Reading a nanobody interface with Hsp15

How does a binder grip a surface where positive charges sit among greasy patches? Arginine and lysine offer charged tips for salt bridges and long stems to pack against, while nearby hydrophobic side chains and exposed backbone make demands of their own. That is the problem posed by this site on the ribosome-associated heat shock protein Hsp15 (HslR) from Maricaulaceae.

Target sequence: MSDDAKDNAGVRIDIWLFRARFAKSRAVAAERIASGRIRLERQGQINPVRKPAQTVQPGDFLTLPLKSGPLRIEICALGTRRGPAAEAMALYRVVDIAGP

The starting binder, a 126-residue nanobody (VHH): QVQLQESGGGLVMTGGSLRLSCAVSGRTFDIITVAWFRQAPGKEREFVSGMNLFLGITYSADSVKDRFTISRDKTKNTVYLQMNSLKPEDTAVYYCAASEDHTFWYIDKESEYDYWGQGTQVTVSS

Modelled complex:
């Protein structure tokens, strides 16, 4: 069992997307992550995310590829489960909705 | 479970307008995305317009985006499709569909929707 050296309050992005209802399962989340269309912004650096094991933490920004255009969100909490829609919506806040 | 009931279909002249309603009942608090699909006789069902109920984000097919508007009434758990400048090509059975998930760029894919209504007929005469 790993020690607390990795306890920066992060969680795998595939788990987080599932909890936040951006994918109906971790397998679907992993598929969407592998497409490389999700961007992670941390400390001013913006990079694509391709690995489902990439961790995310509060204060990170994600850019998600909606059909209507990119959606930029700030991660506010990691959650503990895939709960009801209102619980899932509390895990993030919308920062910017890019138009078409 | 979640139930969807469409209403508002009917016969209308070319150039006219109709407003379709989709009443959502049951466990409505878990529904995140609602969309309209349509199917003309002899054709495959196609996406018309969709809305993320929590984010307020909408997307419509190119063929209707200048004429159709999706909206919702939060107090009535009802989603609307306002159809203006109707053409004979818009004649179809219109279905309401709902998902418990955000859909990303798949808002236009039938496989993303868990619940479906029975449909309402729209007929546009010349």
């Amino acid at each position: 069992m790993s020690d607390d050296a990795k306890d920066n309050a992060g969680v795998r992005i595939d788990i987080w997307l599932f909890r936040a209802r951006f994918a109906k399962s971790r397998a679907v989340a992993a598929e969407r992550i592998a497409s490389g269309r999700i961007r992670l912004e941390r400390q001013g650096q913006i990079n694509p995310v391709r690995k489902p094991a990439q961790t995310v933490q509060p204060g990170d920004f994600l850019t998600l590829p909606l059909k209507s255009g990119p959606l930029r969100i700030e991660i506010c909490a990691l959650g503990t489960r895939r709960g009801p829609a209102a619980e899932a919506m509390a895990l993030y806040r919308v920062v910017d909705i890019a138009g078409p | 479970q979640v139930q969807l009931q469409e209403s508002g279909g009917g016969l209308v002249m070319t150039g006219g307008s109709l407003r379709l309603s989709c009443a959502v009942s049951g466990r409505t608090f878990d529904i995140i995305t609602v969309a309209w699909f349509r199917q003309a006789p002899g054709k495959e069902r196609e996406f018309v317009s969709g809305m993320n109920l929590f984010l307020g984000i909408t997307y419509s097919a190119d063929s209707v985006k200048d004429r159709f508007t999706i909206s919702r009434d939060k107090t009535k758990n009802t989603v609307y499709l306002q159809m203006n400048s109707l053409k004979p090509e818009d004649t179809a059975v219109y279905y309401c569909a709902a998902s418990e998930d955000h859909t990303f760029w798949y808002i236009d894919k039938e496989s993303e929707y868990d619940y479906w209504g029975q449909g309402t007929q729209v007929t546009v005469s010349s």

Residues are numbered sequentially along each chain, with no antibody numbering scheme. Every structure and binding effect here is a computational prediction, not a laboratory measurement. Each step mutates the reference, meaning the best design so far, and is compared with it.

Step 1. In the binder's CDR3, Y106 packs against R32 on a target helix, and S111 grazes target K24. Should I expect Y106→R together with S111→V to leave binding intact, or change it?

Prediction: Leave it intact, so the reference stands. R106 still packs on target R32 but brings like charges together, while V111 forms a backbone hydrogen bond with target K24. A penalty and a gain may cancel, or both may be minor; the paired mutations cannot tell us which.

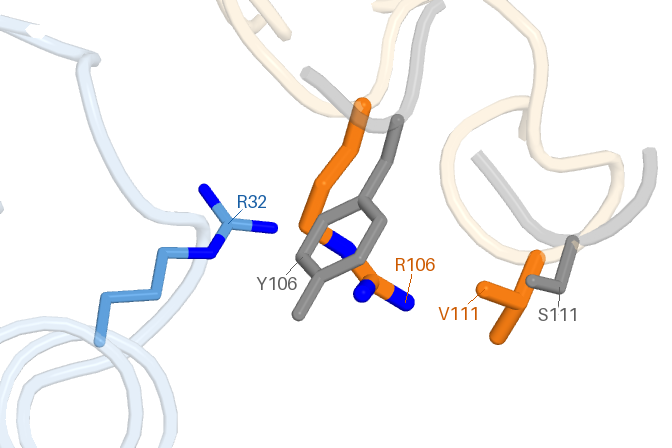
Y106→R and S111→V with target R32; close-ups show old side chains in gray, new ones in orange and target residues in blue. Throughout, dashed lines are the polar contacts of just the one model drawn; some don't hold up in repeat predictions, and the text doesn't count them.

Step 2. Y59, in CDR2, lies against the target's loop residue K67. If the reference acquires Y59→M, which direction would binding move?

Prediction: Downward, most likely, and tyrosine stays. M59 also packs on target K67, so the contacts alone do not explain the loss. Perhaps a flat aromatic ring supports the lysine better than a flexible chain does.

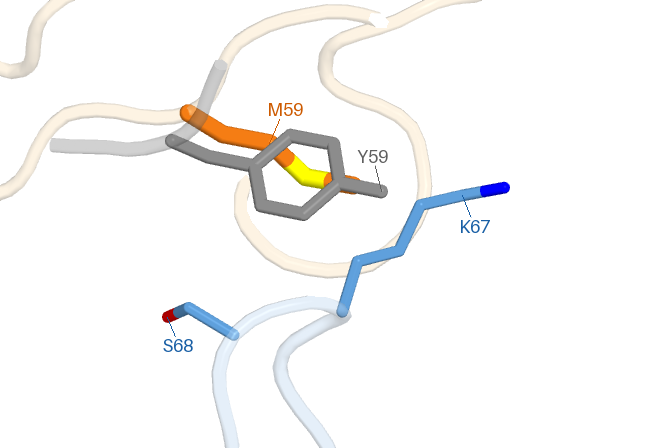
Y59→M with target K67 and S68.

Step 3. Return to binder Y106, whose ring rests on target R32. Would you expect Y106→N to help the nanobody engage the target?

Prediction: No, engagement seems unaffected, and the mutation is not kept. N106 only brushes R32. Elsewhere, binder D101 gains a salt bridge and E112 a backbone hydrogen bond, both with target K24, while binder D30 loses its salt bridge to target R21. The ring at 106 appears dispensable, though these shifts may mask a cost.

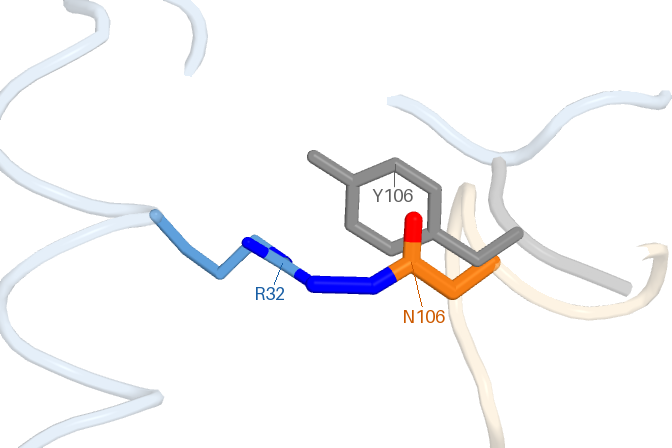
Y106→N with target R32.

Step 4. Binder S111 makes only glancing contact with target K24. Any binding benefit from S111→K?

Prediction: No benefit, no harm, so serine remains. K111 is just as loosely associated with K24, and binder F104 picks up packing on target P65. An added positive charge might be unwelcome on this basic surface, but position 111 probably lies too far toward the edge for it to matter.

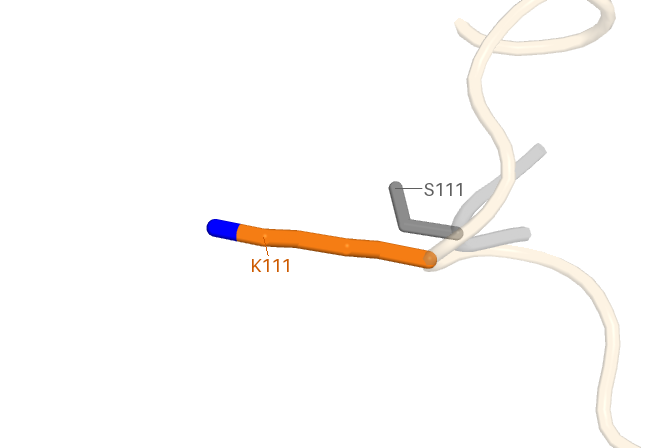
S111→K, with no target residue close enough to be drawn.

Step 5. D101, in CDR3, packs on target K24 and forms a salt bridge with target R82. Is the D101→Y variant expected to keep, gain or lose binding?

Prediction: Likely to gain binding, and it becomes the reference. Y101 gives up the salt bridge and spreads across the target loop at R21, A23 and K24. Binder F104 also loses its backbone hydrogen bond with target K67. The likely lesson is that a broad ring lying over alanine and the stems of basic residues can be worth more than a charge pair that must compete with water.

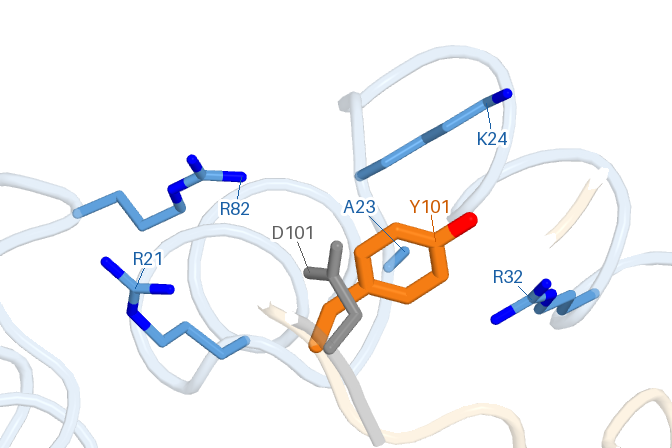
D101→Y with target R21, A23, K24, R32 and R82.

Step 6. D30, in CDR1, makes a salt bridge with target R21 and a hydrogen bond to the backbone of target A85. Is D30→S an upgrade?

Prediction: No, a downgrade, so aspartate stays. S30 has no lasting contact with the target, and a salt bridge gained between binder D114 and target K24 does not compensate. Serine is uncharged and short, and apparently cannot take over either job of the carboxylate.

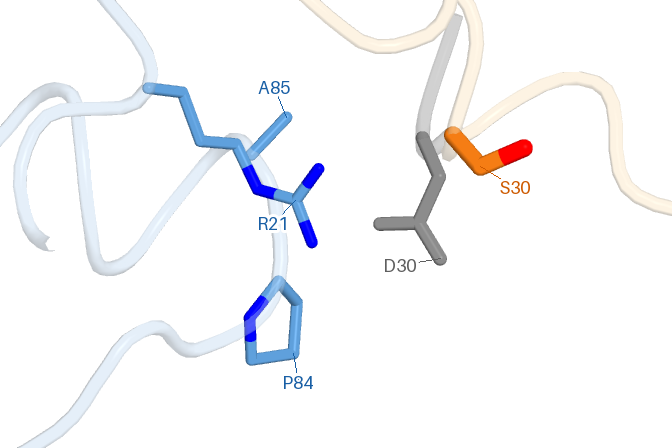
D30→S with target R21, P84 and A85.

Step 7. F54, in CDR2, packs on the target's helical residues A85 and M89. Should I expect F54→H to leave binding intact, or change it?

Prediction: Leave it intact; the reference keeps phenylalanine. H54 holds on to M89 but no longer packs on A85. A smaller, more polar ring seems sufficient, suggesting that the contact with A85 from this position adds little.

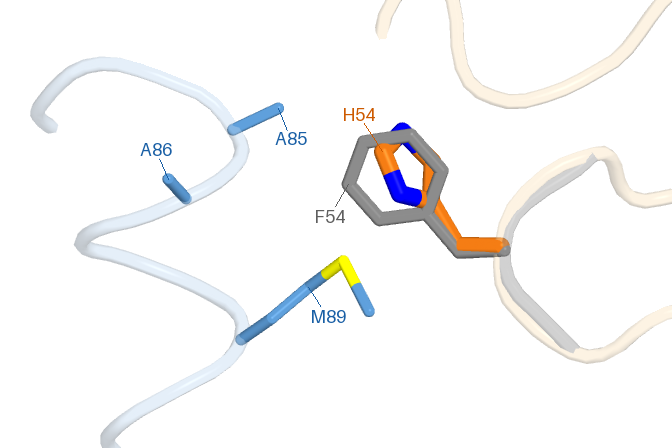
F54→H with target A85, A86 and M89.

Step 8. Binder D30 still links target R21 and the backbone of A85. Supposing it undergoes D30→M, which way would binding move?

Prediction: Downward, most likely, and the mutation is dropped. M30 packs on target P84 but makes neither polar interaction. With serine and methionine both faring worse, the position appears to need the carboxylate's chemistry, for which extra hydrophobic contact is a poor substitute.

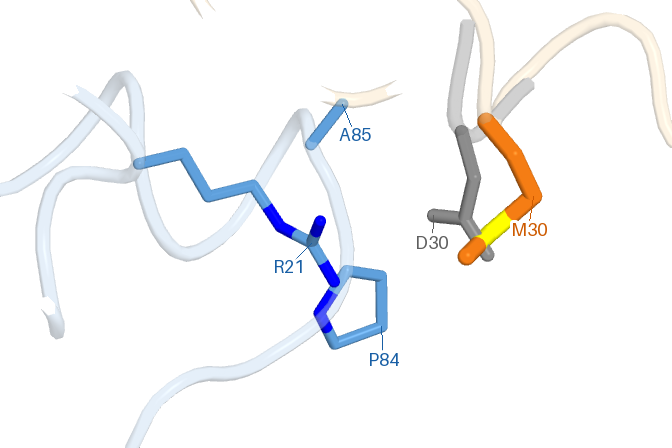
D30→M with target R21, P84 and A85.

Step 9. In the current reference, CDR3 residue E100 has a backbone hydrogen bond with target R21 and salt bridges with target R21 and R82. Would you expect E100→Y to help engagement?

Prediction: No, engagement seems unaffected, and glutamate is retained. Y100 preserves the backbone hydrogen bond and loses the salt bridges, while binder D30 gains a backbone hydrogen bond with R21. The charge at 100 seems less important than the one at 30. Unlike its neighbour at 101, this tyrosine finds no new packing, which may be why it brings no gain.

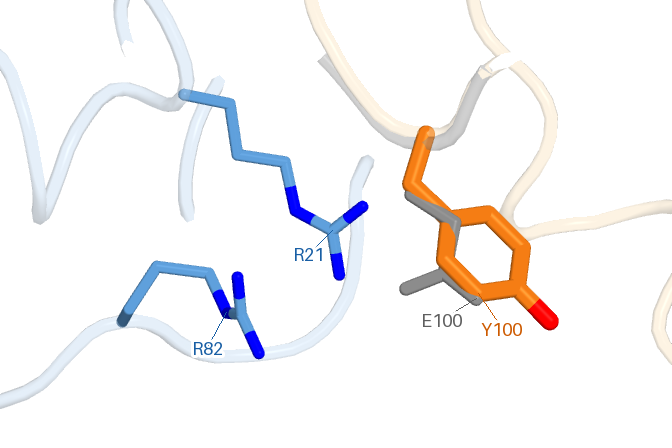
E100→Y with target R21 and R82.

Step 10. L55, in CDR2, now sits in light contact with target L71, M89 and V94. Any binding benefit from L55→N?

Prediction: None. It's a liability, and leucine stays. N55 keeps only a faint contact with L71. These target neighbours are all hydrophobic, so a polar amide probably gives up water without finding a partner. Even a loosely seated side chain can matter.

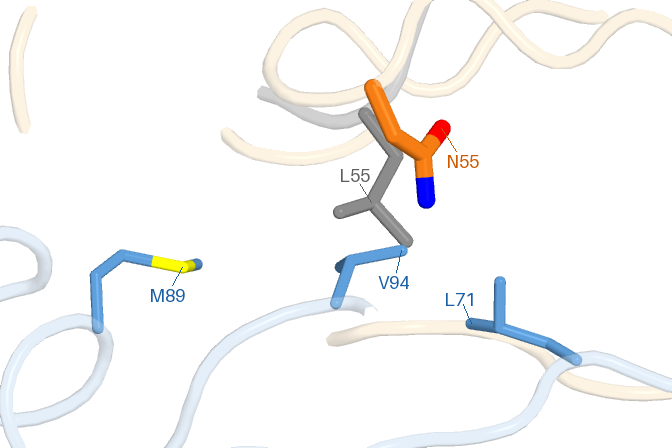
L55→N with target L71, M89 and V94.

Step 11. Binder Y101 covers target R21, A23 and K24. Is the Y101→E variant expected to keep, gain or lose binding?

Prediction: Likely to lose binding, so tyrosine remains. E101 packs on K24 and forms a salt bridge with target R82, much as aspartate did. Binder L55, Y59 and F104 gain packing on target M89, S68 and L66 respectively, but F104 leaves target R32 and binder W105 loses its backbone hydrogen bond with target P65. Both acids trail tyrosine, supporting the inference that coverage counts for more than charge at 101.

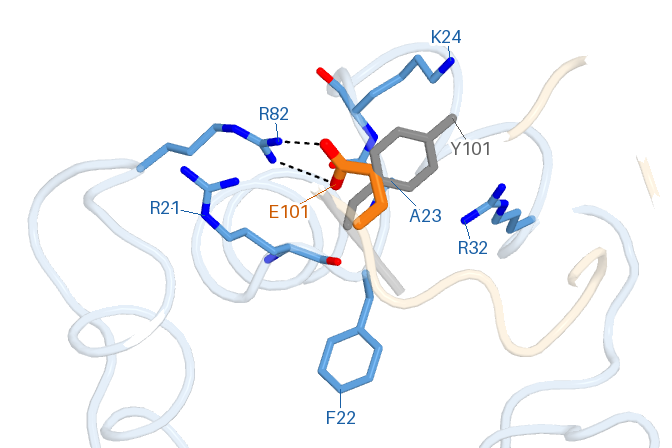
Y101→E with target R21, F22, A23, K24, R32 and R82.

Step 12. F104, in CDR3, packs on target F22, R32 and L64 in the reference. Is F104→G an upgrade?

Prediction: Yes, an upgrade, and the new reference. G104 makes a backbone-to-backbone hydrogen bond with target K67, and neighbouring binder W105 gains packing on target I38, L64 and L66. In exchange, W105 loses its contact with target R37 and its backbone bond with target P65, and binder E100 loses its salt bridge to target R21. Removing the ring plausibly lets the loop resettle so that tryptophan occupies the hydrophobic patch.

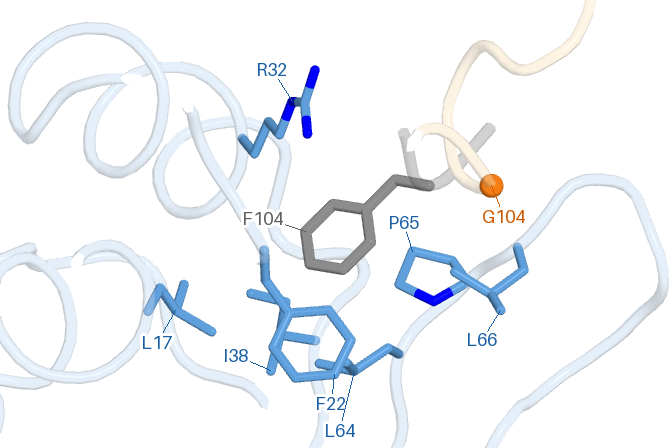
F104→G with target L17, F22, R32, I38, L64, P65 and L66.

Step 13. Binder D30 continues to pair with target R21 and the A85 backbone. Should I expect D30→E to leave binding intact, or change it?

Prediction: Leave it intact, with aspartate carried forward. E30 keeps both interactions and adds a backbone hydrogen bond with R21 and packing on target P84, without a clear gain. Of the residues tried here, the acids do best, so the carboxylate seems to matter more than its exact reach.

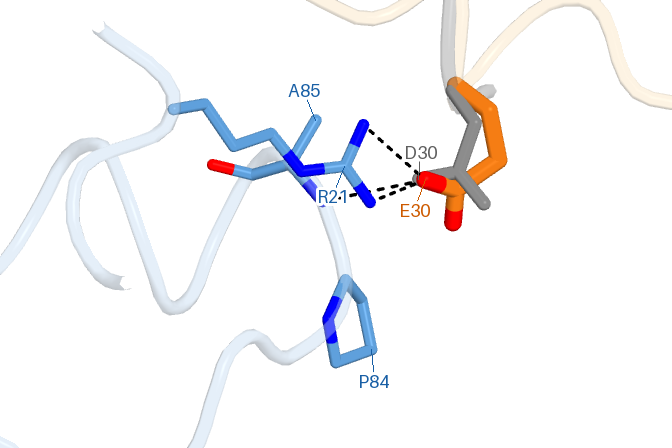
D30→E with target R21, P84 and A85.

Step 14. Binder G104 bonds to the backbone of target K67, while W105 packs on target R32, I38, L64, P65 and L66. If the reference acquires both G104→L and W105→E, which direction would binding move?

Prediction: Upward, most likely, and both mutations join the reference. L104 packs on target F22 and L64 in place of the bond to K67. E105 forms a salt bridge with target R37, bonds backbone to backbone with P65, and packs on P65 and L66. Binder L55 gains packing on target L71 and binder E100 regains its salt bridge to target R21, though binder H102 stops packing on R21.

Neither mutation can be credited alone. One reading is that the patch suits a single large hydrophobic side chain from these neighbours: phenylalanine and tryptophan may have crowded each other, whereas leucine fills the space and leaves glutamate to serve the charged rim.

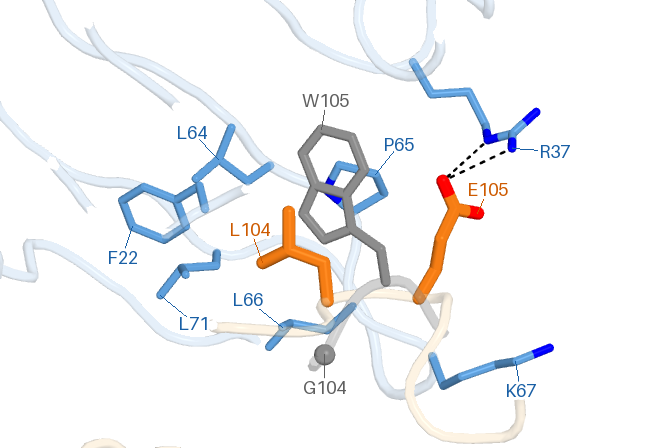
G104→L and W105→E with target F22, R37, L64, P65, L66, K67 and L71.

Step 15. Binder E105 pairs with target R37, bonds to the backbone of P65 and packs along the target strand at P65 and L66. Would you expect E105→P to help engagement?

Prediction: No, it should hinder engagement, so glutamate stays. P105 packs on R37 and P65 but loses the salt bridge and the backbone bond. Binder L104 gains a backbone hydrogen bond with target R32 and binder D108 packs on target K67, while binder L55 slips off target L71. Proline has neither a charge nor a backbone NH, and it restricts the loop's shape; any of these could explain the loss.

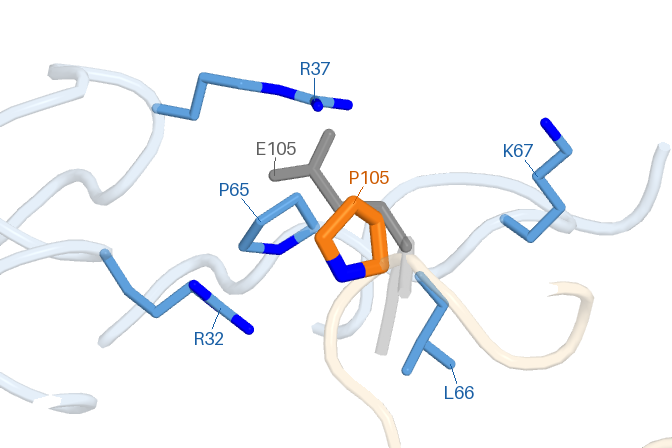
E105→P with target R32, R37, P65, L66 and K67.

Step 16. Binder S111 now has a backbone hydrogen bond with target K24. Any binding benefit from S111→D?

Prediction: No benefit, no harm, and serine is kept. D111 loses that bond and merely skims K24, forming no salt bridge. Since neither lysine nor aspartate shifts the outcome, this position appears largely indifferent to charge.

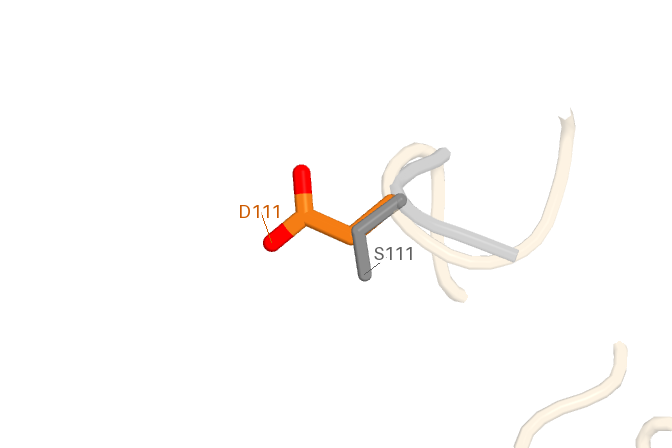
S111→D, with no target residue close enough to be drawn.

The best design overall is the reference from step 14, which differs from the start by D101→Y, F104→L and W105→E. It is predicted to bind far better than the starting nanobody, and its interface is modelled with confidence.

Final sequence: QVQLQESGGGLVMTGGSLRLSCAVSGRTFDIITVAWFRQAPGKEREFVSGMNLFLGITYSADSVKDRFTISRDKTKNTVYLQMNSLKPEDTAVYYCAASEYHTLEYIDKESEYDYWGQGTQVTVSS

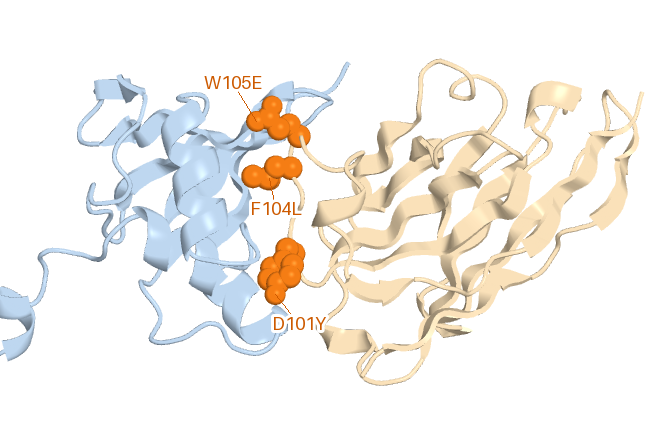
The whole final complex, with the target in pale blue, the binder in pale orange and side chains that differ from the start as orange spheres.

What does this target want from a binder? The predictions favor an acid at binder position 30, facing target R21 and the A85 backbone, and tyrosine at 101, lying across target R21, A23 and K24 and, in the final model, reaching R82. They favor leucine at 104 combined with glutamate at 105, covering target F22 and L64 while engaging R37 and the P65 backbone. In CDR2 they favor hydrophobic leucine at 55, near target L71 and I97, and aromatic tyrosine at 59, against target K67.

Binder H102 bonds to target R21 and Y92, and binder D108, E112 and D114 pair with target K67, R32 and K24 respectively, but their importance is untested. Positions 54, 100, 106 and 111 tolerate the substitutions tried. The predictions argue against removing the acid at 30, putting a polar amide at 55, methionine at 59, an acid at 101 or proline at 105, and probably against crowding large rings together at 104 and 105. Although the site is basic, they favor acids only at particular positions, with close packing over the hydrophobic surface between them.